# Design review: a minibinder against a Vulcanisaeta vWA domain

## The starting design and how it sits

The target is a vWA domain-containing protein from Vulcanisaeta, possibly represented here by just one domain.

Target sequence: MLTRSRSNSKHVICVTDGRTVNSSMCIKEAVKLRRSGTTISTIAIGENSDDELLMRLSKIGGGLFIKISSIHDLGKALIMDKLHSI

Starting minibinder, 63 residues: DSVDWRIVLEFTIDSEAELERRKRQTRAFAEAMKREGERARAATMEYDPDERRLTFDIYRYRQ

The two are predicted to dock like this:
């Protein structure tokens, strides 16, 4: 997920409806991104997401953790995130 | 080229019908972002059948 950065991004938004199989790698990459000046927000969709991990990633990244019940709410979550992060 | 925002979507896929539905939803979402002034420059899609995880990576930038 986070290891796919190709440019100097100012803000990364991670959206998932499931659990991550390698939580320690995700945390390490979030720390690297934050040290490079990138902020990170996370959006959890539904009941099967790893909310604890996503909250930790957003805390590391200095952004928001947002929980939504359906992908149909993703647009609203992105608007909320934009208002907070810039 | 400077990327302003990057959106990474990951979905767990339980069926072939769900795979096609998620692909359609994500493409429609990227098109809607373009219409609302969000500038998605590139979208890449990768499906991992062993983990049953569909990943979309959408780069957003200001022109």
């Amino acid at each position: 997920m986070l290891t796919r950065s190709r440019s100097n991004s100012k803000h990364v938004i991670c959206v998932t409806d499931g659990r991550t199989v390698n939580s320690s790698m995700c945390i390490k990459e979030a720390v690297k991104l934050r040290r490079s000046g990138t902020t990170i927000s996370t959006i959890a969709i539904g009941e099967n997401s790893d909310d604890e991990l996503l909250m930790r990633l957003s805390k590391i990244g200095g952004g928001l953790f947002i929980k939504i019940s359906s992908i149909h709410d993703l647009g609203k979550a992105l608007i909320m995130d934009k208002l907070h992060s810039i | 080229d400077s990327v302003d925002w990057r959106i990474v979507l990951e979905f767990t896929i339980d069926s072939e019908a769900e795979l096609e539905r998620r692909k359609r939803q994500t493409r429609a979402f990227a098109e809607a972002m373009k219409r609302e002034g969000e500038r998605a420059r590139a979208a890449t899609m990768e499906y991992d059948p062993d983990e049953r995880r569909l990943t979309f990576d959408i780069y957003r930038y200001r022109q």

All structures and effects on binding described here are computed predictions, not laboratory measurements.

The binder's first strand pairs with a target strand, with binder Arg6, Val8 and Glu10 making backbone hydrogen bonds along target His11, Ile13 and Val15. The intervening binder side chains, Trp5, Ile7, Leu9 and Phe11, lie against the target. From the binder's first helix, Phe29 rests on target Leu74 and Leu78, and Arg22 forms a salt bridge with target Asp17. Each variant is built on the parent, meaning the best design so far, and compared with it.

## The charged ends of the strand pair

Honestly, the Glu10Asp + Arg22Glu variant looks like a step backward in predicted binding. In the parent, binder Glu10 rests against target Met1 and makes backbone hydrogen bonds to target Val15 and Thr16, while binder Arg22 pairs with target Asp17. The variant cannot be placed reliably, so its contacts are unknown. Repulsion between the new glutamate and target Asp17 is plausible, but the two mutations cannot be separated. Neither is kept.

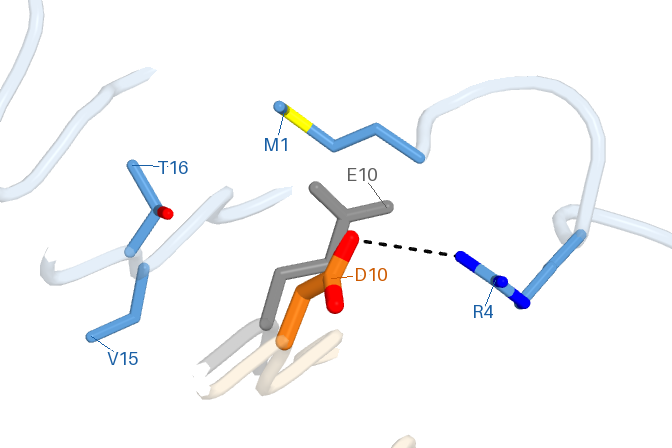
Glu10Asp near target Met1, Arg4, Val15 and Thr16, with the old side chain in gray, the new one in orange and target residues in blue. Only one of the repeated predictions is pictured each time, with dashes for its possible hydrogen bonds; only those that persist from model to model count as bonds in the text.

Predicted engagement of the target by the Val3Thr + Trp5Arg + Gln25Glu variant intensifies. On the binder strand, Trp5 lies against target His11, Ile13 and Lys82; arginine keeps the last contact and adds a salt bridge to target Asp81. Binder Glu25 settles against target Ile71, which the glutamine only grazes, and binder Leu9 reaches target Leu74. Binder loop position 3 loses its faint contacts. The new charge pair may help, though no mutation can claim the gain alone. All three enter the parent.

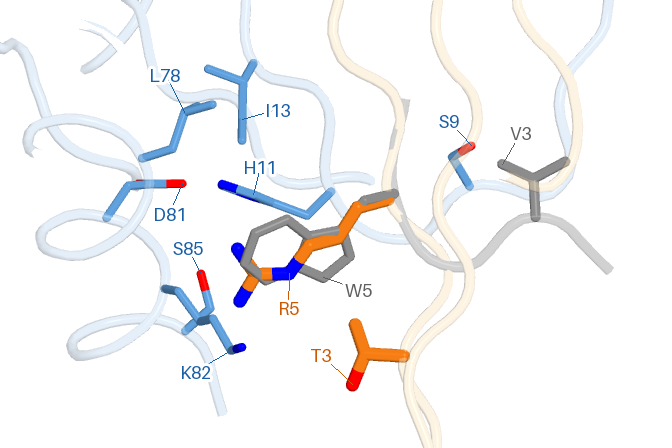
Trp5Arg and Val3Thr among target residues including Ser9, His11, Ile13, Asp81 and Lys82.

Introduce Thr26Leu + Arg62Asp and what you get is an improvement in modelled binding. Binder Arg62, in a terminal loop, holds a positive charge beside target Lys82, and aspartate turns that encounter into a salt bridge. Binder helix position 26 only brushes target Ile71 with either side chain. Elsewhere, binder Phe11 gains target Ile45, while binder Leu9 loses target Leu74. The charge reversal is the readier explanation, although it is not tested alone. Both mutations carry forward.

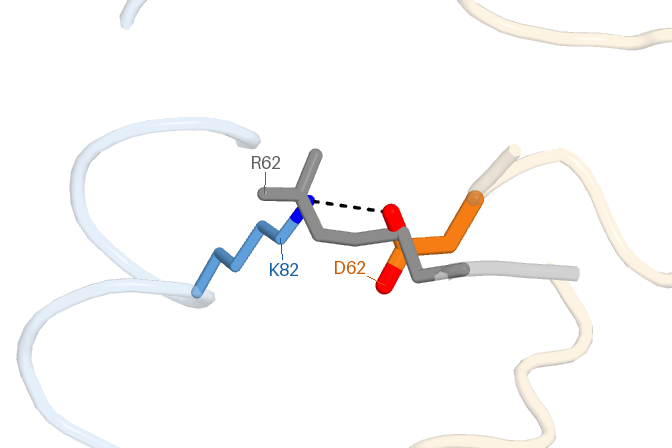
Arg62Asp beside target Lys82.

## The binder's N-terminal segment

The Ser2Ile variant looks like a wash in the prediction. Neither side chain holds a lasting target contact from this loop, so the extra hydrophobic surface presumably has nothing to bury against. The parent keeps Ser2.

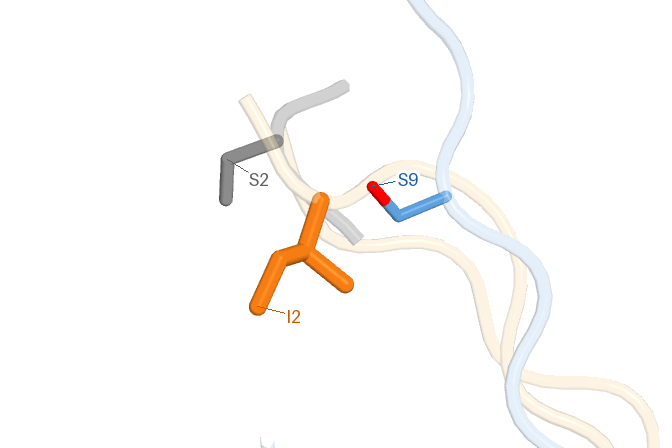
Ser2Ile shown with target Ser9.

Modelled engagement by the Arg5Tyr variant persists essentially unchanged. In this parent's structure, binder Arg5 lies against target His11 and Lys82, and tyrosine retains only the histidine. A backbone hydrogen bond between binder Glu10 and target Asp17 also disappears. These losses carry no evident cost, which suggests some freedom at binder position 5. Arginine stays.

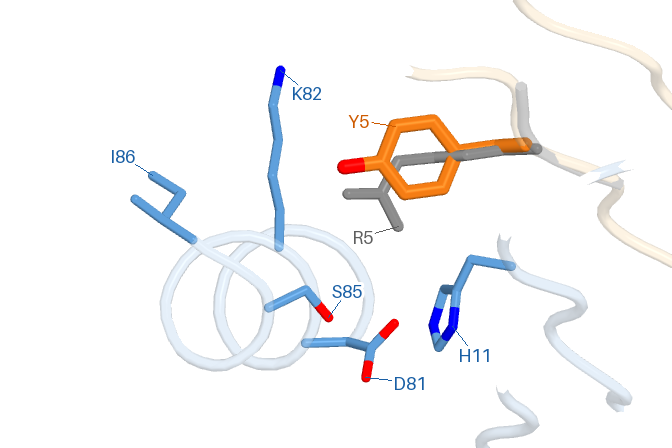
Arg5Tyr with target His11, Asp81, Lys82, Ser85 and Ile86.

## Along the binder helix

Introduce Arg22Phe and what you get is a decline in predicted binding. The salt bridge to target Asp17 gives way to a ring contact with target Ile71, and the binder shifts. Binder Phe29 gains target Ile79, and binder Met33 and Glu38 meet target Lys82. Along the strand, however, binder Arg5 leaves target His11, Glu10 loses its backbone bond to target Asp17, and Phe11 leaves target Ile45. The added packing apparently cannot replace the charge pair and the original seating. The parent stands.

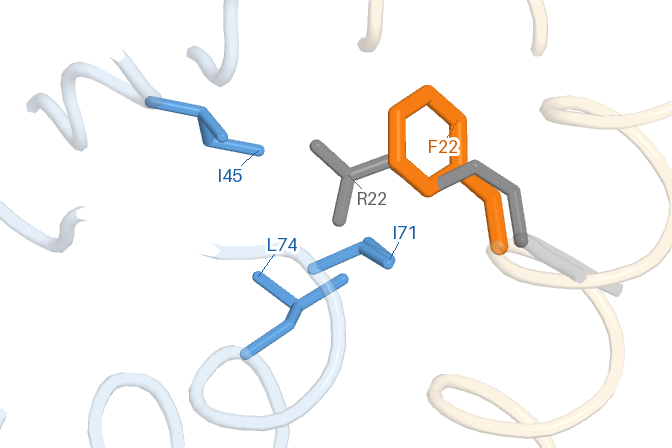
Arg22Phe with target Ile45, Ile71 and Leu74, the parent binder superimposed on the variant's pose.

Honestly, the Glu36Arg variant looks like an improvement in computed binding. Neither residue at this helix position touches the target consistently, and the only gain is binder Thr3 against target Lys10. The contacts do not explain the result. Arg36 joins the parent.

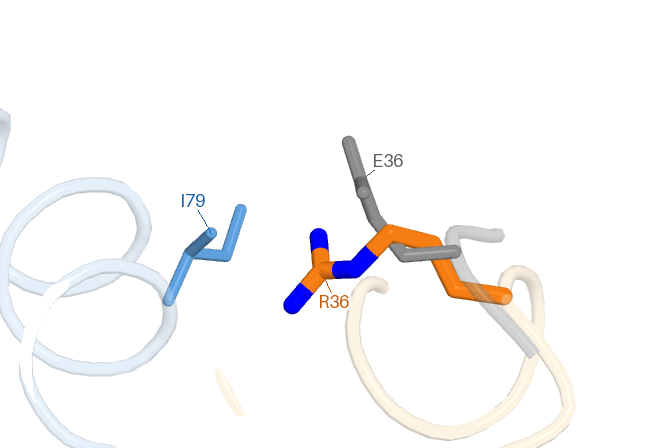
Glu36Arg shown with target Ile79.

## The paired strand and its aromatic contacts

Engagement by the Asp4Glu variant is predicted to stay about level. Both loop residues make backbone hydrogen bonds with target Ser9 and His11, which need no particular side chain. The longer glutamate also leans on target Lys10, while binder Thr3 trades that lysine for a hydrogen bond to target Ser9. This seems an even exchange, and Asp4 remains.

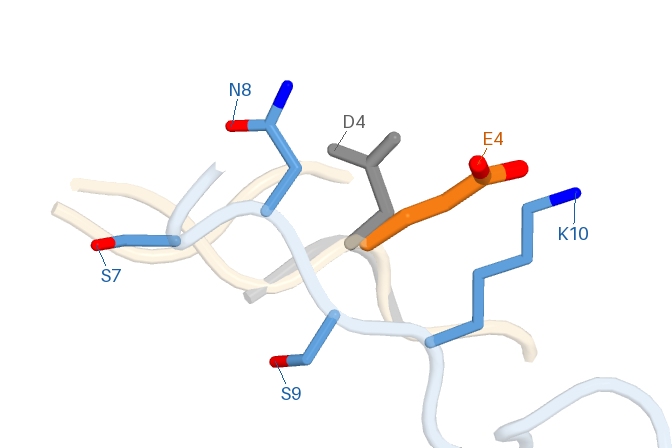
Asp4Glu alongside target Ser7, Asn8, Ser9 and Lys10.

With Arg6Ile + Phe29Leu, what you get is weaker predicted binding. Binder Ile6 preserves the backbone bonds to target His11 and Ile13 and adds contact with target Val12, while binder Asp57 gains a salt bridge to target Arg4. On the helix, the smaller Leu29 still reaches target Leu74 but no longer target Leu78. Either that gap or the missing arginine could be responsible. Both mutations are dropped.

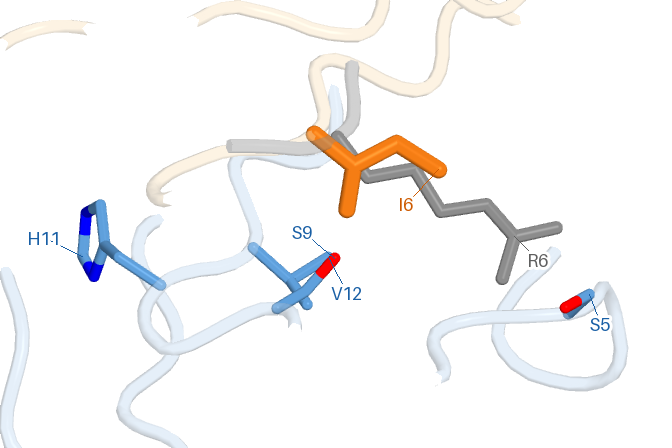
Arg6Ile with target Ser5, Ser9, His11 and Val12.

The Ser2Ile + Phe11Leu + Phe29Leu variant looks like a long step backward in the prediction. Binder Phe11 spans target Asp17, Ile45 and Ile71, whereas leucine meets only the aspartate. Binder Leu29 again misses target Leu78, and binder Ile2 merely skims a target loop. Binder Arg22 loses its salt bridge, and binder Thr3 and Glu25 lose their packing. Shrinking two aromatic residues probably leaves hydrophobic surface poorly covered, but this variant cannot apportion the cost. The parent is retained.

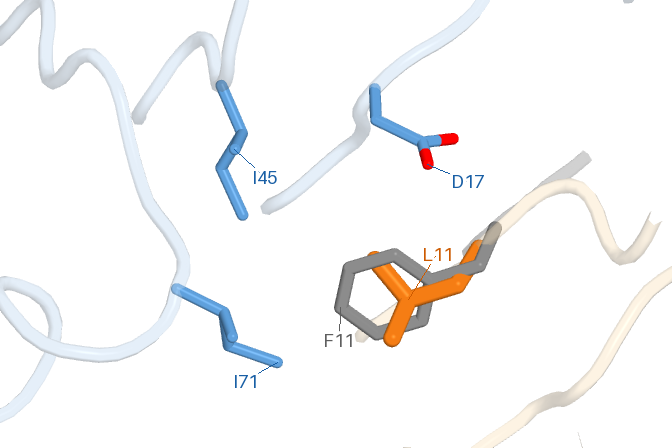
Phe11Leu with target Asp17, Ile45 and Ile71.

Computed engagement by the Arg5Tyr + Arg6Tyr variant wanes. Binder Tyr5 keeps target His11 but loses target Lys82 and the salt bridge to target Asp81 seen in this parent. Binder Tyr6 maintains the backbone pairing, while binder Thr3 slips off target Lys10. Since Arg5Tyr alone is neutral in an earlier parent, suspicion falls on position 6 or on removing both positive charges together. Both arginines stay.

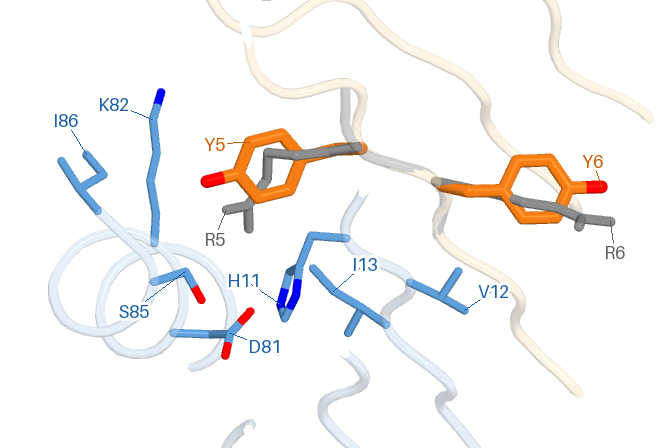
Arg5Tyr and Arg6Tyr among target residues including His11, Val12, Ile13, Asp81 and Lys82.

## Around target Asp17 and Ile71

Introduce Phe11Leu alone and what you get is a steep decline in modelled binding. Leucine touches target Asp17 and Ile71 but falls short of target Ile45. Binder Arg22 loses its bridge to target Asp17 and binder Glu25 leaves target Ile71, although binder Thr12 gains a hydrogen bond to the aspartate. The ring appears both to fill this site and to support the neighbouring helix contacts. Its loss could account for much of the earlier Ser2Ile + Phe11Leu + Phe29Leu result. Phe11 is retained.

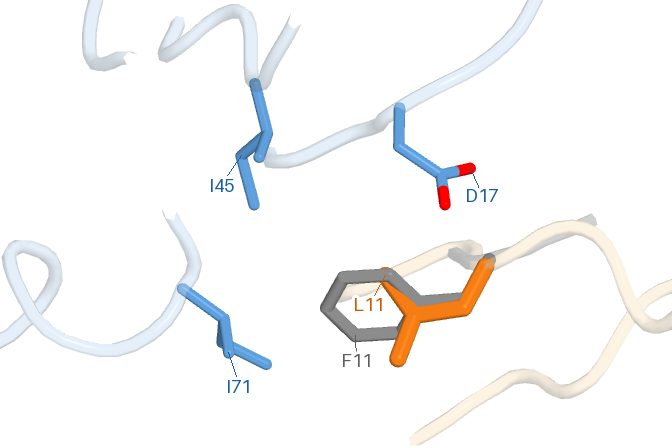
The single Phe11Leu mutation beside target Asp17, Ile45 and Ile71.

Honestly, the Leu26Met variant looks like a setback for predicted binding. Binder Leu26 only grazes target Ile71, and the more flexible methionine makes no consistent contact. So small a difference hardly explains the decline. Leucine remains in the parent.

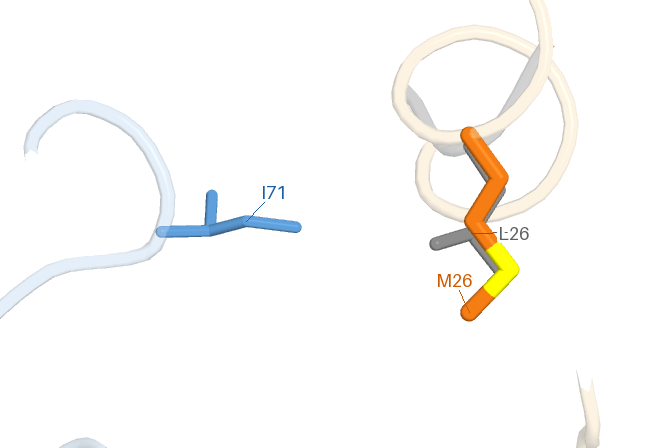
Leu26Met shown with target Ile71.

Predicted engagement by the Phe11His variant wanes sharply. The parent's ring sits against target Asp17, Ile45 and Ile71, but the variant has no dependable placement to compare. Histidine is smaller and more polar; taken with the leucine result, this suggests that the site needs both bulk and hydrophobicity. The mutation is discarded.

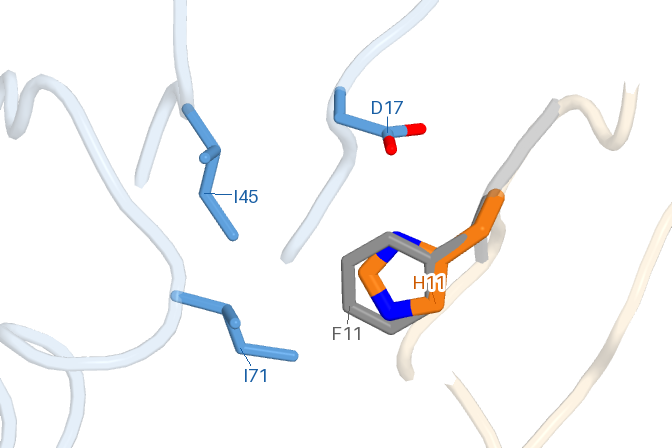
Phe11His with target Asp17, Ile45 and Ile71.

Introduce Arg22Ala + Arg53His + Asp62Glu and the result is a large drop in expected binding. In the parent, binder Arg22 and Asp62 bridge to target Asp17 and Lys82 respectively, while Arg53, on the binder's third strand, has no regular target partner. The variant's position is too uncertain to read contacts. Alanine cannot form a salt bridge, which fits the other declines on replacing Arg22, but the accompanying mutations may contribute. None is kept.

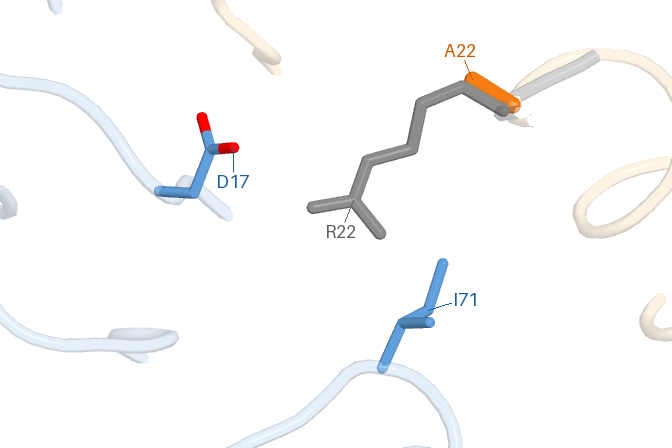
Arg22Ala with target Asp17 and Ile71, the variant superimposed on the parent's pose.

## The strand beside target Val15

The Leu9Ile variant looks like an improvement in predicted binding. Binder Leu9 contacts only target Val15 in the parent, while isoleucine touches target Leu74 as well. Its beta-branched shape generally suits strands, and here it seems to fit better between the target's strand and helix. Ile9 enters the parent.

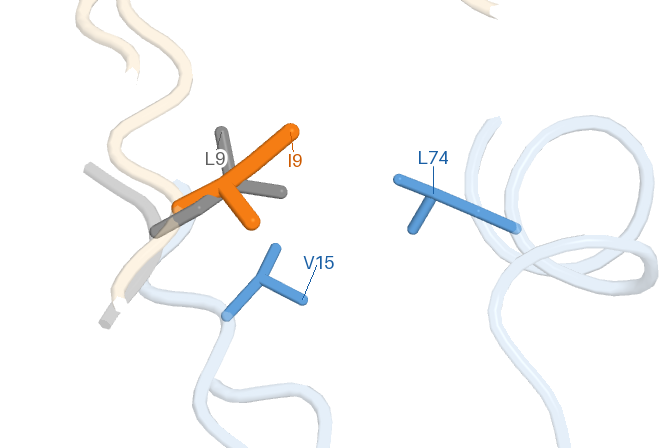
Leu9Ile with target Val15 and Leu74.

Modelled engagement by the Asp1Ser + Glu10Gln + Phe29Leu variant holds about steady. Binder Ser1 lightly brushes target Ser7, and binder Gln10 keeps the backbone hydrogen bonds to target Val15, Thr16 and Asp17. Binder Leu29 again gives up target Leu78, while binder Asp4 gains a backbone bond to target Ser9. Phe29Leu is therefore either inexpensive or offset by its companions. The parent is unchanged.

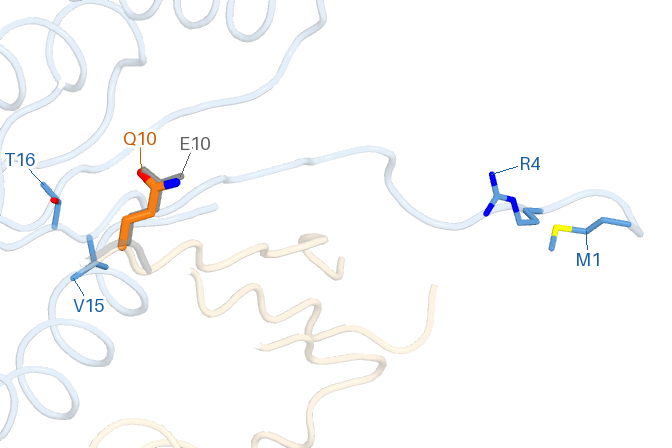
Glu10Gln near target Met1, Arg4, Val15 and Thr16.

## The whole interface

The best design carries Val3Thr + Trp5Arg + Leu9Ile + Gln25Glu + Thr26Leu + Glu36Arg + Arg62Asp. Its predicted binding is far better than the starting design's, and its interface is modelled with confidence.

Final sequence: DSTDRRIVIEFTIDSEAELERRKRELRAFAEAMKRRGERARAATMEYDPDERRLTFDIYRYDQ

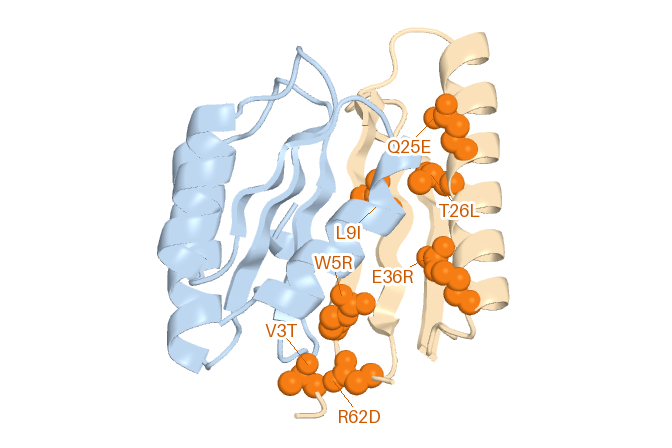
The final complex, with the target in pale blue, the binder in pale orange and side chains that differ from the start as orange spheres.

The predictions favor a binder whose backbone, at positions 4, 6, 8, 10 and 12, hydrogen bonds along the target from Lys10 to Asp17. Between those bonds they favor hydrophobic side chains: binder Ile7 against target Ile13 and Leu78, Ile9 against target Val15 and Leu74, and above all Phe11 against target Asp17, Ile45 and Ile71. Leucine and histidine are both to be avoided at binder position 11.

On the binder helix, they favor Arg22 opposite target Asp17, since every variant with an acidic, aromatic or small replacement fares worse. Leucine is preferred to methionine at position 26, and arginine to glutamate at 36, for reasons the contacts leave open. Binder Phe29 covers target Leu74 and Leu78, though the need for its ring is less certain.

Near target Asp81 and Lys82, the predictions lean toward complementary charges, supplied by binder Arg5 and Asp62. That advice is tentative, because both arrive with other mutations and neither salt bridge appears in the final structure. Binder Arg6 is safer kept than exchanged for isoleucine or tyrosine, while the single mutations at binder positions 2 and 4 offer no predicted gain.